# Nanobody variants against a DUF2118 domain-containing protein

A tyrosine on a strand of the target, a DUF2118 domain-containing protein, met all three binding loops (CDRs) of the starting nanobody through its ring or its backbone. All structures and outcomes here were computed, with nothing measured in the lab.

Target sequence: MEKLPKLYVETTQEECVKDGKTLAECVVIMGNVEVWLKENEELPDFIDPSRAKFLKREVYDRFYLYVDRTEQKMTADVILVLPDGRTRIYLKKGDELMILPVEGFTKTLIANVGNRVRTGDAFAAVTTRKGEVHYLKPPKTGTVVFIDEITNRPHYLYYILPEE

Starting nanobody: EVQLVESGGGLVKPGGSLRLSCAASGRISSRSSLAWFRQAPGKEREFVSAINWRGSTYYADSVKGRFTISRDNAKNSLYLQMNSLRAEDTAVYYCAATGPGINSGVRESYEYWGQGTLVTVSS

Co-folded model of the target and the binder:
Amino acid sequence: MEKLPKLYVETTQEECVKDGKTLAECVVIMGNVEVWLKENEELPDFIDPSRAKFLKREVYDRFYLYVDRTEQKMTADVILVLPDGRTRIYLKKGDELMILPVEGFTKTLIANVGNRVRTGDAFAAVTTRKGEVHYLKPPKTGTVVFIDEITNRPHYLYYILPEE
Amino acid sequence: EVQLVESGGGLVKPGGSLRLSCAASGRISSRSSLAWFRQAPGKEREFVSAINWRGSTYYADSVKGRFTISRDNAKNSLYLQMNSLRAEDTAVYYCAATGPGINSGVRESYEYWGQGTLVTVSS
């Protein structure tokens, strides 16, 4: 089974830290300092909580809760850690996303989360009932941050962070 | 269009120093990470160092303590100060940049690449 990205979502200090120890897995950012803490770990003394931003571990499949689908914008700061263990994607509140449906008689997902997709590249392919193949390409180059599988229509939604 | 141009490569004796520069033209996002990768003959391109938009730096273990990455946002430039050079540092060094919000040691995450500058460490 393929590993999923780890999702961290901006929250309050109180959701992450109590009595100098973490209540959950959290990321603490103060200036250029980025500290990754597991549950029940001490907050380092050099961190001033009043000057820090806190992000708390969230279930990755809940990513859609932090996107306004109508405005196609992030509603909170998040960090995604890809399964390769070497890539982190930082999304800021207000960042625009491309939210692209995959709808057809048959559907083939080509790009995976973390893949960069250029305007000339297909991220998915679909067929019509007559067997015609349509390759779905993004209007802008970007990185796939989430793929939502929906039991109703559309069957998939690609969430892509544009480079522009 | 973004273009990255490296300079400062050359021949240096072991224990010497070089400073690599990378000039970026075009629009690089204020939230892009910039990185140096290198590729020795017959080897795969490997991560050397990165610096994100907040100024946080990352180094491969093989260069930690010897190399210093820095960026100048006003000049749209990236630098790599290489000290205590060793024969194994011989490689073509590439400047690279991500799109916005990405910090990665994986070459597939980098959209923009320079042509490379050769560094040779030899007695």

Numbering is sequential along each chain and follows no antibody scheme. The target's tyrosine is Y90.

## N103Y

With N103Y in CDR3, the nanobody ranked far above the start as a predicted binder. Both residues made a backbone hydrogen bond with target R88, but tyrosine also rested against target Y90. That added aromatic contact may explain the gain, and the variant became the working design.

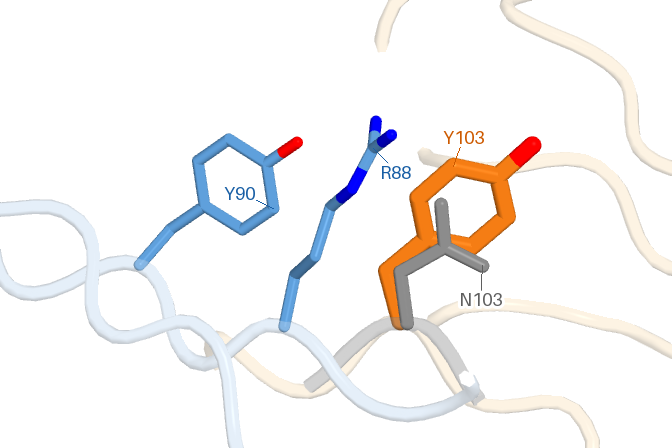
N103Y beside target R88 and Y90, with the old side chain gray, the new one orange and target residues blue. Dashes in these pictures mark polar contacts in a single prediction; the discussion ignores those that don't recur across predictions.

## I102H

The I102H variant, altered in CDR3, was predicted to bind far more weakly than the working design. Isoleucine had lain against target I89 and T143, whereas the histidine variant could not be placed reliably. A polar ring may suit this partly hydrophobic patch poorly. I102 stayed.

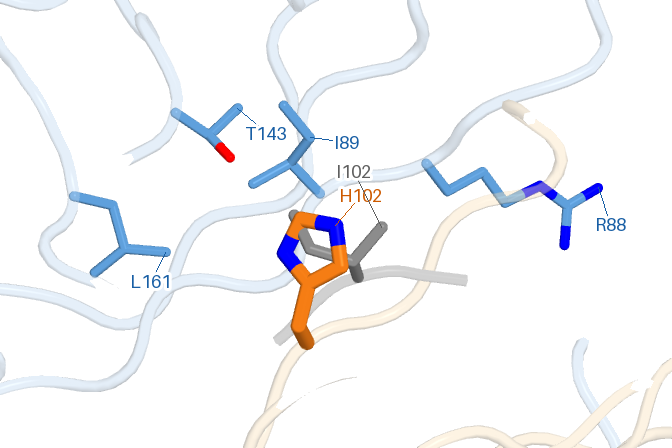
I102H laid onto the earlier design's pose, with target R88, I89, T143 and L161.

## R31K

Swapped into CDR1 of the working design, R31K severely impaired predicted binding. Arginine had formed a salt bridge with target D95 and a hydrogen bond to the backbone of target Y90, while lying against the target's like-charged K92. The variant's pose was uncertain, but lysine plausibly could not replace arginine's forked, hydrogen-bonding tip. R31 was retained.

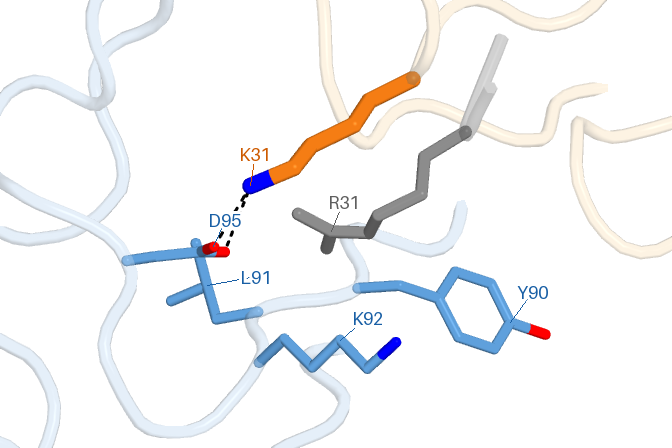
R31K with target Y90, L91, K92 and D95.

## Y103R

Modelled binding after Y103R was far worse than that of the working design. The change removed the CDR3 ring that touched target Y90, and no dependable pose emerged. A positive charge near target R88 may have added to the cost. Y103 remained.

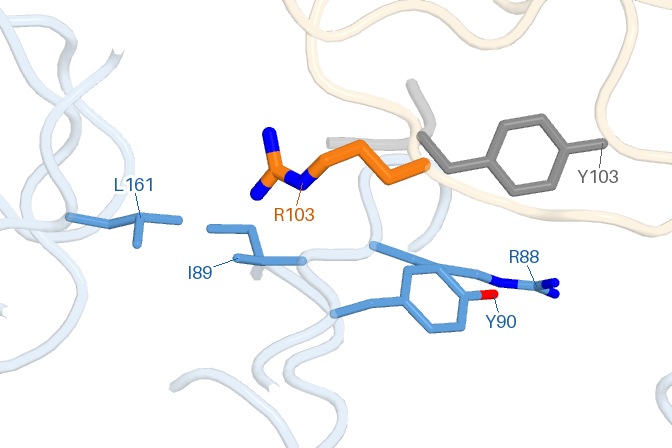
Y103R with target R88, I89, Y90 and L161.

## G105P

With G105P in CDR3, the nanobody was expected to bind better than the working design. Glycine's backbone hydrogen bonds with target R86 gave way to proline packing against that residue, and binder I102 lost contact with target I89. Proline restricts the backbone, so a stiffer loop and the new packing may have outweighed those losses. The change was carried forward.

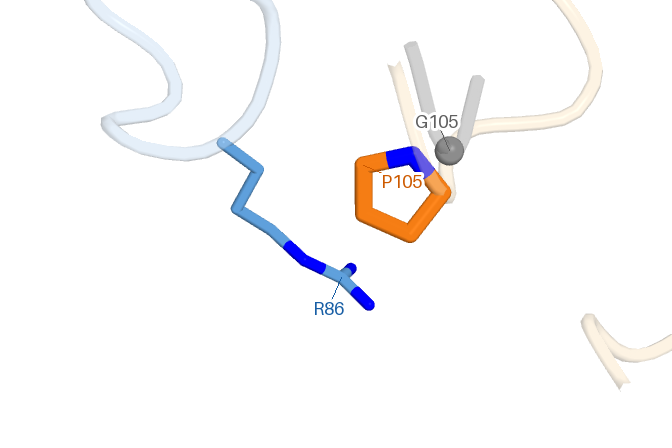
G105P beside target R86.

## R31W

Computed binding of the R31W variant was far weaker than that of the working design. Tryptophan leaned on target K92 but made neither the salt bridge to target D95 nor the hydrogen bond to the target's Y90 backbone. Bulk apparently could not substitute for these polar contacts, and arginine was kept.

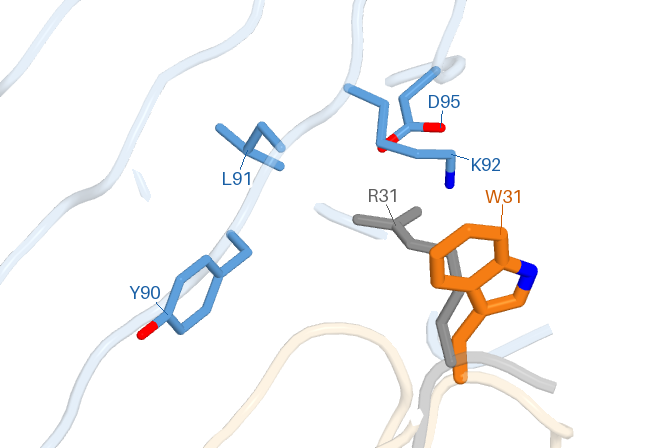
R31W with target Y90, L91, K92 and D95.

## E111Y

Introduced into CDR3, E111Y boosted predicted binding over the working design. Glutamate had formed a salt bridge with target R116 but sat close to the negative charge of target E163. Tyrosine stayed in contact with both and added a hydrogen bond to target T143. That bond and relief from repulsion probably repaid the lost salt bridge. The working design now carried N103Y/G105P/E111Y.

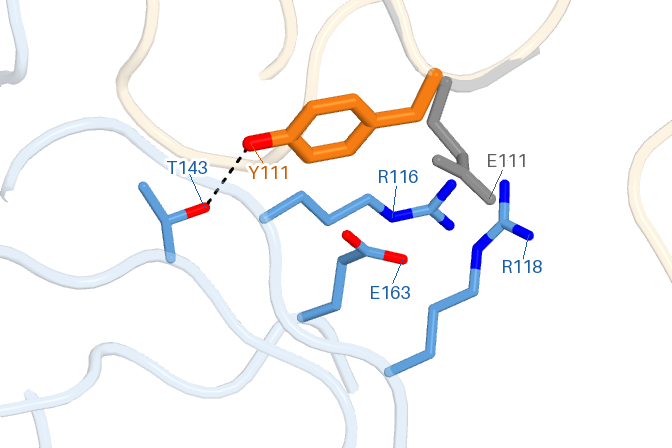
E111Y with target R116, R118, T143 and E163.

## R31Y

After R31Y, modelled binding was worse than that of the working design, in which the arginine's only contact was now its salt bridge to target D95. Tyrosine exchanged this for contact with target K92. The lost charge pairing was the likely cost, and the change was dropped.

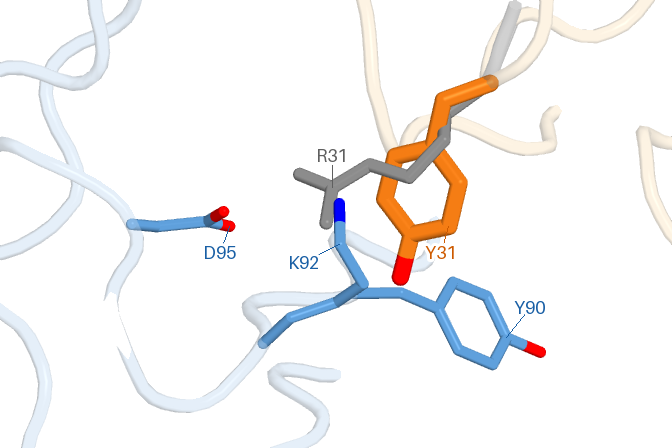
R31Y with target Y90, K92 and D95.

## I102H on N103Y/G105P/E111Y

With I102H in this background, the nanobody ranked below the working design in predicted binding. Isoleucine had only grazed target T87, R88, I89 and T143. Histidine settled against the last two, and binder S109 gained a hydrogen bond to target T87. These added contacts did not explain the decline, though partly burying a polar ring could be costly. Isoleucine was kept.

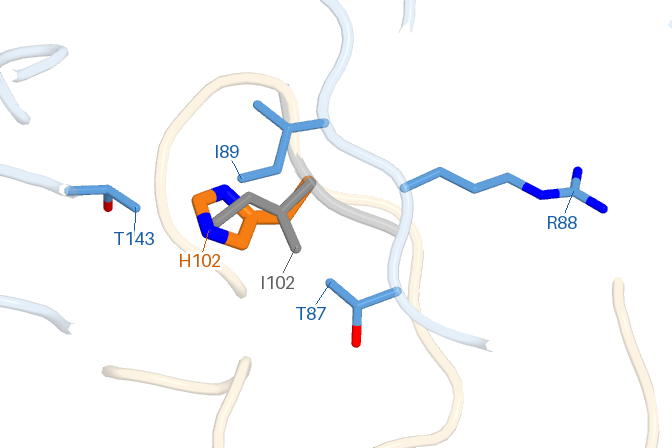
I102H with target T87, R88, I89 and T143.

## R31K on N103Y/G105P/E111Y

Here the R31K variant was predicted to bind more weakly than the working design. Lysine preserved the salt bridge to target D95, so the contacts left the result unexplained. Arginine's reach or shape may have mattered beyond its charge, and it stayed.

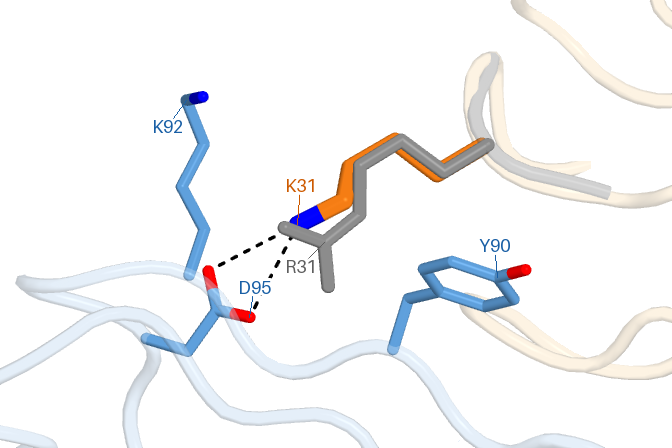
R31K with target Y90, K92 and D95.

## G101W

Placed in CDR3 of the working design, G101W sharply reduced computed binding. The backbone hydrogen bond with target Y90 survived and the new ring pressed against that tyrosine, but binder R31 lost its salt bridge to target D95. Tryptophan may have crowded the neighbouring CDR1 contact. G101 was retained.

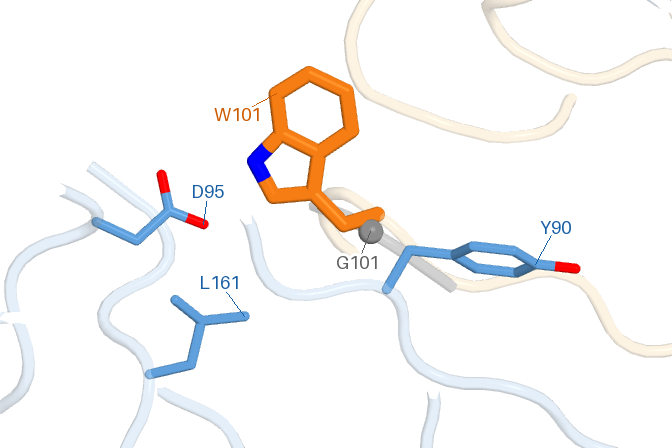
G101W with target Y90, D95 and L161.

## P105Y

Expected binding after P105Y was worse than that of the working design. Tyrosine still lay against target R86 and restored a backbone hydrogen bond with it. Binder S104 and S109 also gained hydrogen bonds, to the target's R86 backbone and T87 respectively. The contacts did not account for the drop, which might reflect the loss of proline's rigidity. P105 remained.

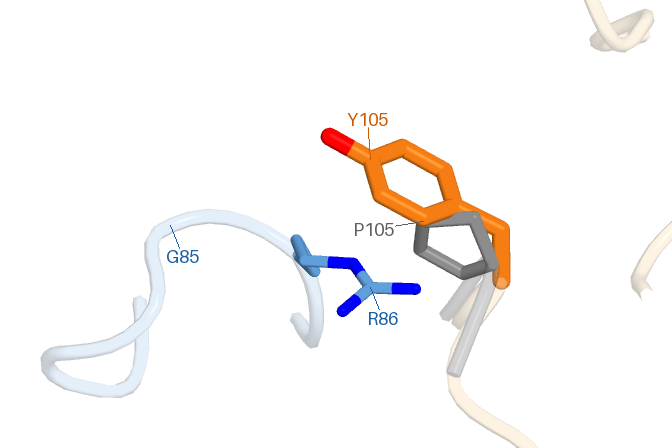
P105Y beside target G85 and R86.

## R31M

With R31M, the nanobody fell below the working design as a predicted binder. Methionine, long but uncharged, touched target K92 and could form no salt bridge with target D95. Length alone seemed insufficient, and the change was set aside.

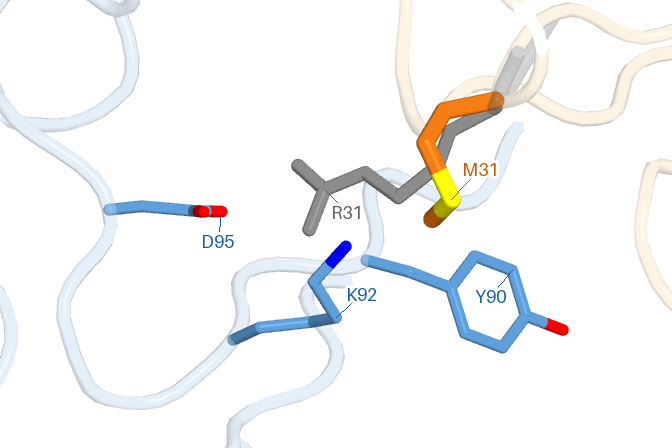
R31M with target Y90, K92 and D95.

## S56V

The S56V variant, altered in CDR2, had modelled binding about on par with the working design. Serine's hydrogen bond to the backbone of target N32 was replaced by valine packing against the same loop residue. The trade appeared roughly even, and serine stayed.

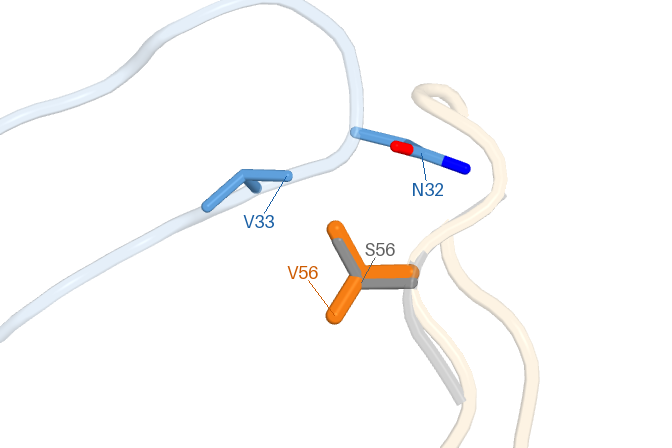
S56V beside target N32 and V33.

## G101M

Swapped into the working design, G101M greatly weakened predicted binding. Methionine kept the backbone hydrogen bond with target Y90 and lay against target Y90 and K92. Binder S109 and Y112 gained hydrogen bonds to target T87 and R116 respectively, while binder R54 lost contact with target I29. These shifts gave no clear reason for so large a loss, though a bulky side chain may have strained the loop. The change was not kept.

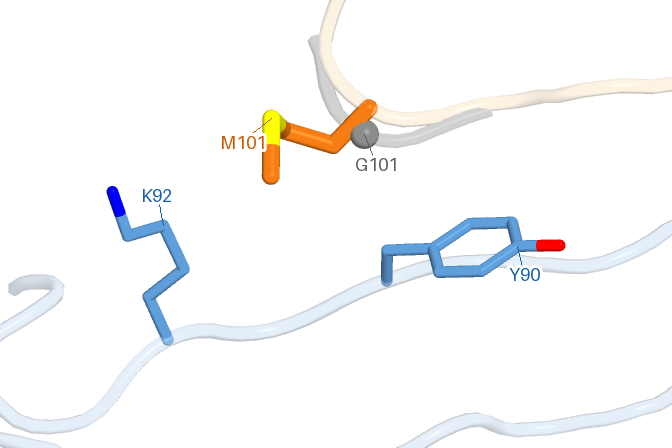
G101M with target Y90 and K92.

## N103Y/G105P/E111Y

The best design overall carried N103Y/G105P/E111Y, all in CDR3. It ranked far above the start in predicted binding, and its interface was modelled with confidence.

Final nanobody: EVQLVESGGGLVKPGGSLRLSCAASGRISSRSSLAWFRQAPGKEREFVSAINWRGSTYYADSVKGRFTISRDNAKNSLYLQMNSLRAEDTAVYYCAATGPGIYSPVRESYYYWGQGTLVTVSS

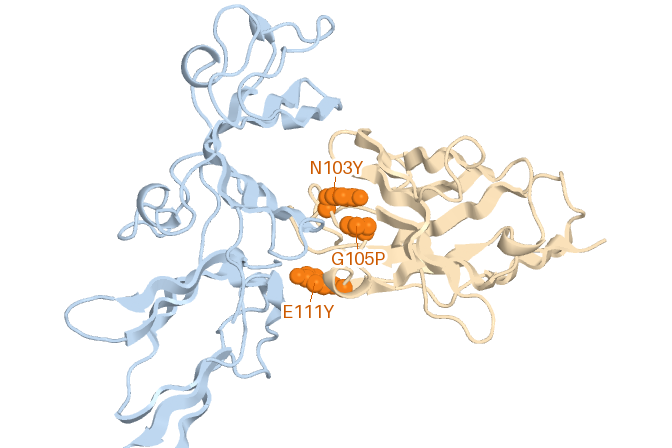
The whole final complex, with the target pale blue, the binder pale orange and the side chains that differ from the start as orange spheres.

## What this target wants from a binder

The predictions favored a CDR3 running along the target's T87 to Y90 strand, with backbone hydrogen bonds from binder G101 to target Y90 and from binder Y103 to target R88. In that loop they preferred glycine at 101, hydrophobic isoleucine at 102 and tyrosine at 103, although the tyrosine's packing against target Y90 was no longer evident in the final model. They also favored proline at 105 against target R86, and neutral, hydrogen-bonding tyrosine at 111 beside the opposite charges of target R116 and E163.

In CDR1, arginine at 31, paired with target D95, outranked every replacement tried. In CDR2, position 56 accepted serine or valine. Binder W53 lay against target Y90 and binder R54 formed a salt bridge with target E34, but neither was varied.

The predictions argued against giving the binder bulk at 101, histidine at 102, arginine at 103, tyrosine in place of proline at 105 or glutamate at 111. Extra contacts alone were a poor guide, since several variants gained them and still lost predicted binding strength.